The target was a WYL domain-containing protein from Myxococcia.

Target sequence: MQTNKEVFLEALHHKRKVEVTFTKKNGEEVTRLCAPLDFGPKRNAKGKKNLYHFWSFPTPEKKGHPLSINPQRVSKIELSEESFDPGEFVSWIPEWHTPRDWGDYS

Starting nanobody, numbered sequentially along the chain: QVQLQESGGGLVQAGGSLRLSCAASAANFSDYSMGWYRQAPGKERAAAAAARSSGSTSAADSVKGRFTISRDNAKNTVYLQMNSLKPEDTAVYYCAATDINDPYQQYWGQGTQVTVSS

Predicted starting complex, target first:
Amino acid sequence: MQTNKEVFLEALHHKRKVEVTFTKKNGEEVTRLCAPLDFGPKRNAKGKKNLYHFWSFPTPEKKGHPLSINPQRVSKIELSEESFDPGEFVSWIPEWHTPRDWGDYS
Amino acid sequence: QVQLQESGGGLVQAGGSLRLSCAASAANFSDYSMGWYRQAPGKERAAAAAARSSGSTSAADSVKGRFTISRDNAKNTVYLQMNSLKPEDTAVYYCAATDINDPYQQYWGQGTQVTVSS
């Protein structure tokens, strides 16, 4: 049985979407379709806590957006059958903690 | 807020060289990853090179070995040295910046035209 981090990294390197189940700050548990972006602290954060960073794909209620989640709030990360193209959402100059081969988006 | 101003574009013969500059108005320039993008006629804007806040650099495969990005944090300036220019390098070149403290937002310059004649 793969750990959540193992699934995250597999999806990241193979450009597979994931379904992420996590607890919001208000206590609500939700599942979102995401691309794995990175694992590590926010850049320039004074604390060094590692977070999962995702791109949360659009829903009827909300546009696509970045999503950073403390691992303690993540219940499960599951591979989806869908793939992603980083060019669909990476509109900034990335500085990744985790090396990857995303072509021009590495 | 960051304002970016490109300069150094123009007309150049194939095989020639050109150096682009981008001056940035930022209080904390060293916290920005800087990049050059280009948009050829009828094409989507594409990354050409990046000089990250960490000091790492990258370049698109189509320009590796010919284009070199550098930055001078003391002058709030990023440069693109373009050598061995080809007609297919003809494009509007845009300076871009990402604040590593808010990395999902991109700032753009107005662009500078580079035209490479055969």

All structures and outcomes were computed, so each effect on binding is a computational prediction rather than an experimental measurement.

The first mutant, S53A/S54T, scored below the starting design. Both CDR2 serines had hydrogen-bonded to target E95, with S54 also using its backbone. The mutant had no reliable pose, so its contacts could not be read. Alanine has no hydroxyl to offer a carboxylate, which may explain the decline, although T54 could also have contributed. The start remained the incumbent.

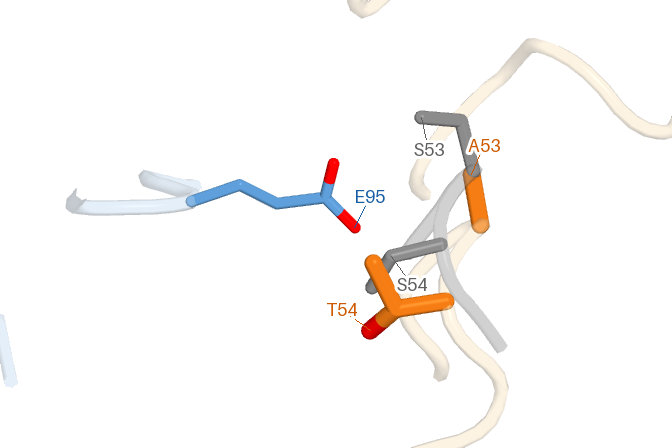
S53A/S54T beside target E95, with old side chains in gray, new ones in orange and target residues in blue. These views use one predicted model apiece and draw its polar contacts as dashes; a bond that most other predictions lack is treated as absent in the text.

G35I had a strongly negative predicted effect. This CDR1 glycine had only grazed target I93, and with isoleucine the binder could not be placed confidently. The space left by glycine probably allowed I93 to settle against the nanobody, and a branched side chain would have crowded it.

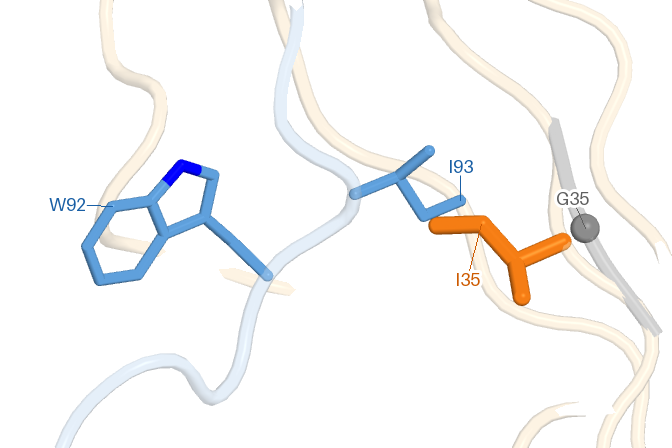
G35I laid onto the earlier pose, near target W92 and I93.

With D31E/T98S, the design fell below the incumbent. D31 in CDR1 had made marginal contact with target N44, while T98 in CDR3 had packed against target W92 and I93 and hydrogen-bonded to the I93 backbone. No dependable pose emerged. Serine keeps the hydroxyl but lacks threonine's methyl, so lost packing was a plausible cause, though the longer E31 was not ruled out.

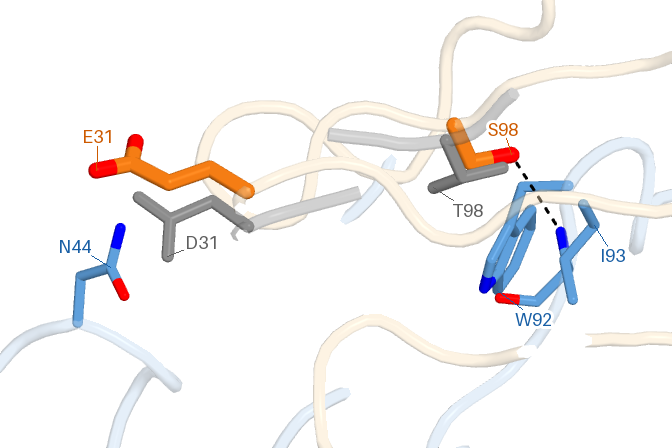
D31E/T98S with target N44, W92 and I93.

The predicted effect of I100V/P103R, both in CDR3, was negative. I100 had rested against target R43, and P103 had just brushed target W92. The new binding mode was uncertain. Valine may have reached R43 less well, or replacing the rigid proline with a flexible, charged residue may have loosened the loop.

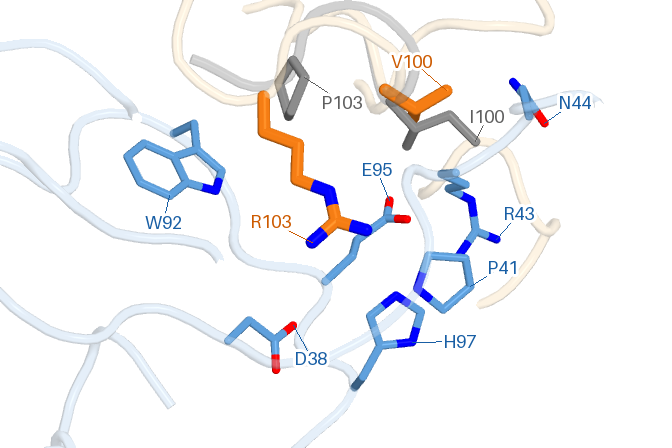
I100V/P103R amid target residues including R43, W92 and E95.

T98V/Y104F scored far below the incumbent. Each replacement removed a CDR3 hydroxyl while roughly preserving shape. T98 had a hydrogen bond to the backbone of target I93, which valine's side chain cannot make, whereas Y104 had packed against target P66 and W92. That lost bond was the more obvious suspect, but without a trustworthy pose or single replacements the cause stayed open.

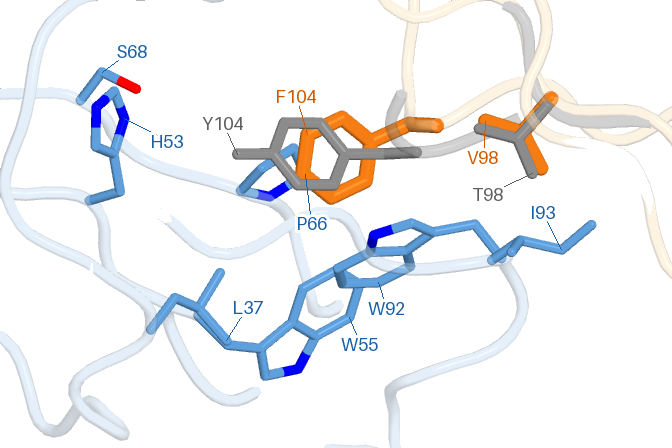
T98V/Y104F laid onto the earlier pose, with target residues including P66, W92 and I93.

For S53T/S54D, the predicted effect was positive. T53 kept the side-chain hydrogen bond to target E95 and added a backbone hydrogen bond and packing against it. D54 gave up the serine's bonds and put a negative charge near that same glutamate, while binder R52 lost its bond to the backbone of target S106. The closer fit of T53 may have outweighed these costs, but neither replacement was tested alone. The pair became the incumbent.

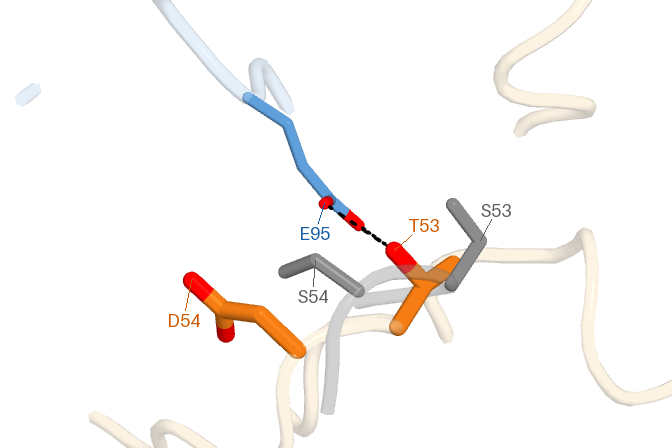
S53T/S54D around target E95.

S33Y/N101P came in well below the new incumbent. S33 in CDR1 had touched target I93 and E95 and hydrogen-bonded to the latter. N101 in CDR3 had lain against target N44 and bonded to it through the binder backbone. The complex was not modelled confidently. Tyrosine may have been too large for the serine's site, and proline, which restricts the backbone and lacks an amide hydrogen, may have disturbed the N44 contact.

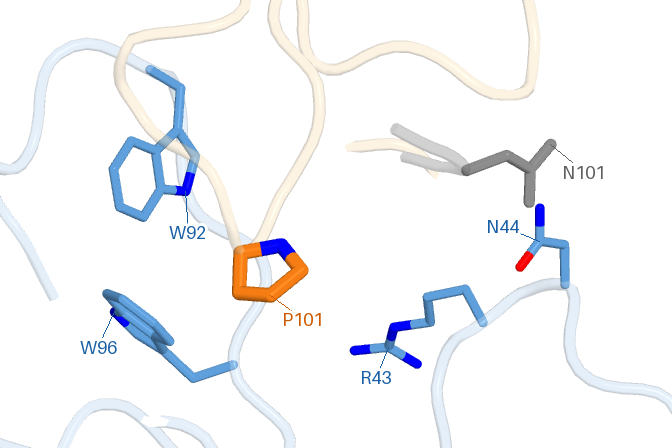
N101P laid onto the earlier pose, near target R43, N44, W92 and W96.

A large negative effect was predicted for I100W/P103I. In the incumbent, I100 packed against both R43 and E95 of the target, while P103 still hardly met target W92. The mutant found no convincing pose. A broad indole may have fitted poorly between the two charged side chains, although loss of the loop's proline again confounded the reading.

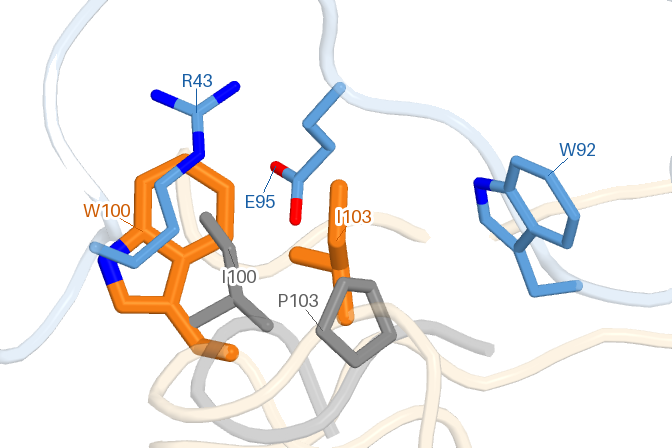
I100W/P103I with target R43, W92 and E95.

G35W/Q106F scored much lower than the incumbent. G35 had sat at the edge of target I93, and Q106 in CDR3 had packed against target S91 and W92 while bonding to the I93 backbone. No reliable placement was obtained. As with isoleucine, crowding at position 35 was a likely cause, so the mutant said little about phenylalanine at 106.

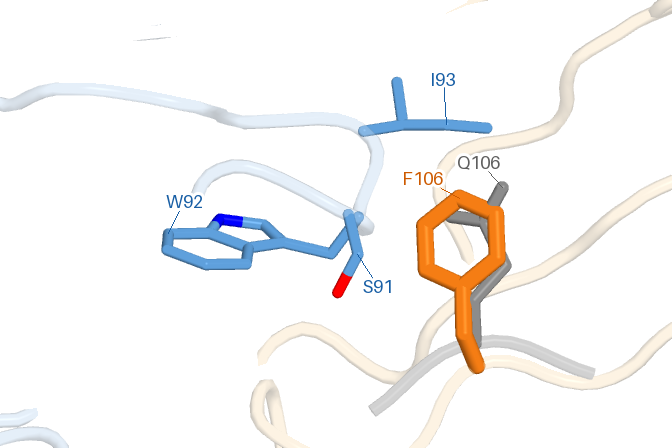
Q106F laid onto the earlier pose, beside target S91, W92 and I93.

R52K/N101R scored above the incumbent. In CDR2, K52 retained the arginine's packing on target E95 and its hydrogen bond to the backbone of target P94, and it restored the bond to the target S106 backbone. R101 preserved the contacts with target N44 and also packed against target R43. Either addition could have helped, and both replacements were carried forward.

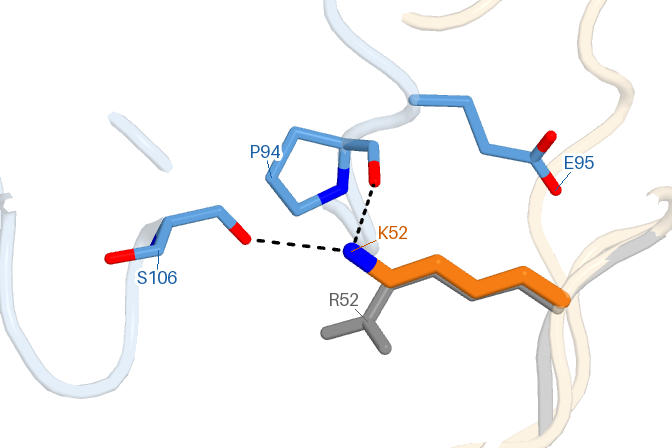
R52K with target P94, E95 and S106.

The predicted effect of K52H/P103N was sharply negative. K52 had bridged the backbones of target P94 and S106, whereas P103 had only skimmed target W92. The mutant's pose was unresolved. Histidine is shorter and mostly neutral, so it may have failed to span those backbone groups, but this mutant also removed the CDR3 proline.

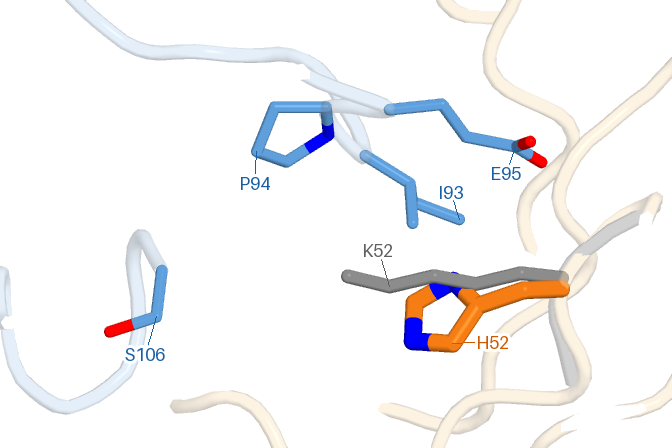
K52H laid onto the earlier pose, near target I93, P94, E95 and S106.

T53D/I100Y dropped far below the incumbent. T53 had held target E95 through packing and hydrogen bonds, and I100 had contacted target R43 and E95. No credible pose remained. Aspartate would have replaced a hydrogen-bond donor with another negative charge next to binder D54 and target E95, while tyrosine added bulk beside the same glutamate.

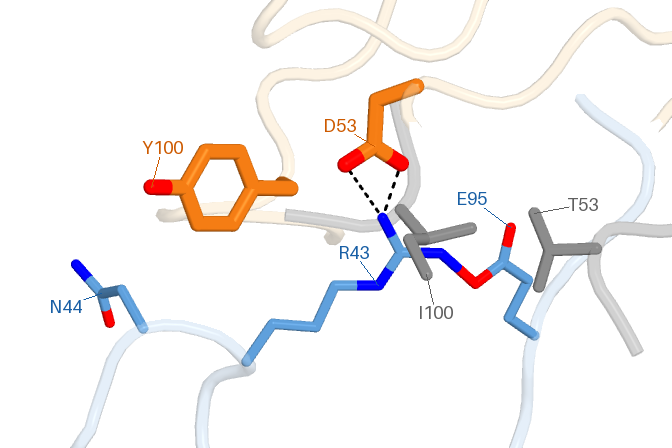
T53D/I100Y with target R43, N44 and E95.

T53S/I100Y also had a strongly negative predicted effect. Here the contacts could be read: S53 kept a hydrogen bond to target E95 but lost the threonine's packing and backbone bond, and Y100 touched target R43 but not E95. Binder S33 also stopped packing on E95, although D54 gained a backbone bond to it. The glutamate appeared less snugly enclosed, and the result showed that a charge at 53 was not needed for a Y100 mutant to fare poorly.

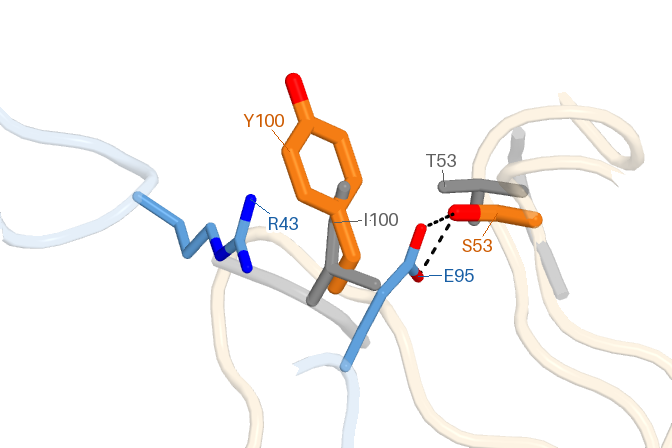
T53S/I100Y beside target R43 and E95.

The single reversion K52R scored below the incumbent. Arginine made the same contacts as lysine, bonding to the backbones of target P94 and S106 and packing on target E95, so the contacts did not explain the difference. The comparison nevertheless isolated a predicted preference for lysine in this background, and K52 stayed.

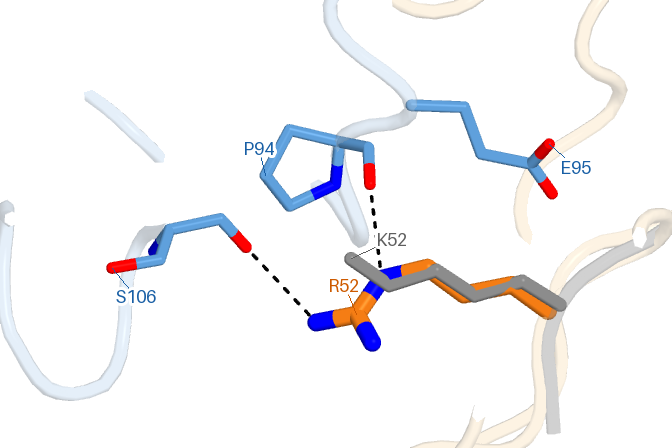
K52R with target P94, E95 and S106.

Q106M had a large positive predicted effect. The glutamine had packed against target W92 and hydrogen-bonded to the backbone of target I93. Methionine gave up that bond and packed against both residues. A flexible, nonpolar side chain apparently suited this hydrophobic patch better than an amide, which is costly to strip of water. The gain belonged to this replacement alone, and the mutant became the incumbent.

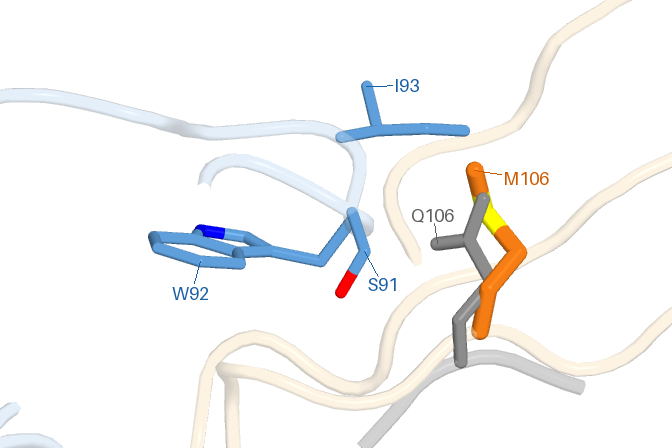
Q106M against target S91, W92 and I93.

A96E/Y104W landed far below that design. A96 in CDR3 had made slight contact with target I93, and Y104 had packed against target P66 and W92. The binder could no longer be positioned with confidence. Glutamate would have brought bulk and charge to a nonpolar spot, and tryptophan may have overfilled the tyrosine's site.

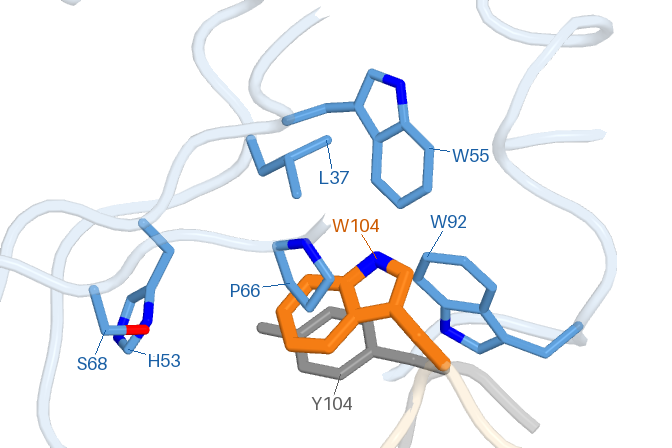
Y104W among target residues including H53, P66 and W92.

For S33R/A96R, the predicted effect was heavily negative. The binder adopted a different pose, in which R33 abandoned the serine's contacts with target I93 and E95, packed on target D104 and bonded to the backbones of target D104 and S106. R96 only grazed target P94. The two long, charged side chains probably could not be accommodated around I93, and the new bonds did not compensate.

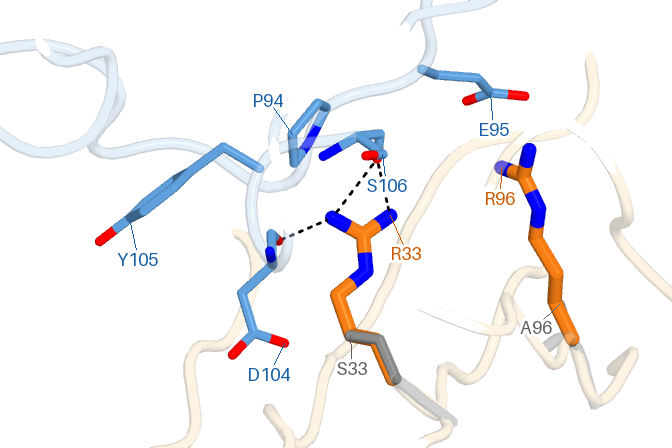
S33R/A96R near target P94, E95, D104, Y105 and S106, with the old binder laid onto the new pose.

The best design overall carried R52K/S53T/S54D/N101R/Q106M. It scored far above the start and had a confidently predicted interface.

Final sequence: QVQLQESGGGLVQAGGSLRLSCAASAANFSDYSMGWYRQAPGKERAAAAAAKTDGSTSAADSVKGRFTISRDNAKNTVYLQMNSLKPEDTAVYYCAATDIRDPYQMYWGQGTQVTVSS

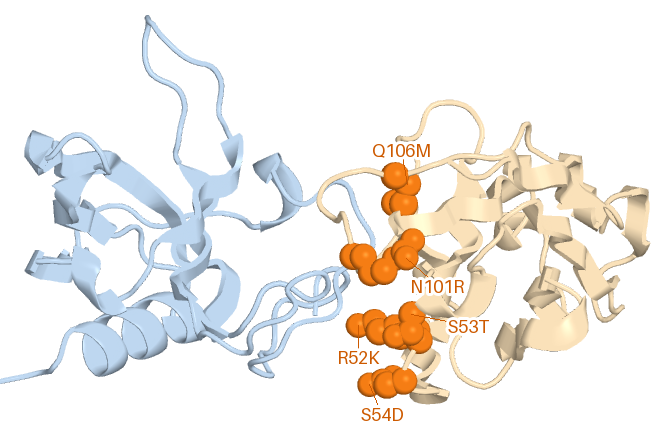
The final complex, with the target in pale blue, the binder in pale orange and side chains that differ from the start as orange spheres.

The predictions favored a binder built around the target loop from W92 to E95. Target W92 and I93 suited nonpolar packing, supplied by binder Y37, T98, Y104 and M106, with T98 also bonding to the I93 backbone and Y104 reaching target P66. Methionine at 106 was the clearest single gain. Target E95 was held by the small hydroxyl side chains of binder S33 and T53, with I100 packed alongside. At binder position 52, lysine was preferred to arginine for bridging the backbones of target P94 and S106. Binder I100 and R101 covered target R43 and N44, respectively. D54 and R101 arrived only in pairs, so their own value remained unknown, and D54 still placed a like charge near E95.

The predictions argued most directly against adding bulk at binder G35. Less certainly, because the replacements were paired, they disfavored large side chains at 33, charged ones at 96, aromatics or valine at 100, alanine or aspartate at 53, and changes to T98, P103 or Y104. Overall, they favored leaving room for target I93, covering it and W92 with flexible nonpolar packing, and keeping compact hydrogen-bond donors around E95.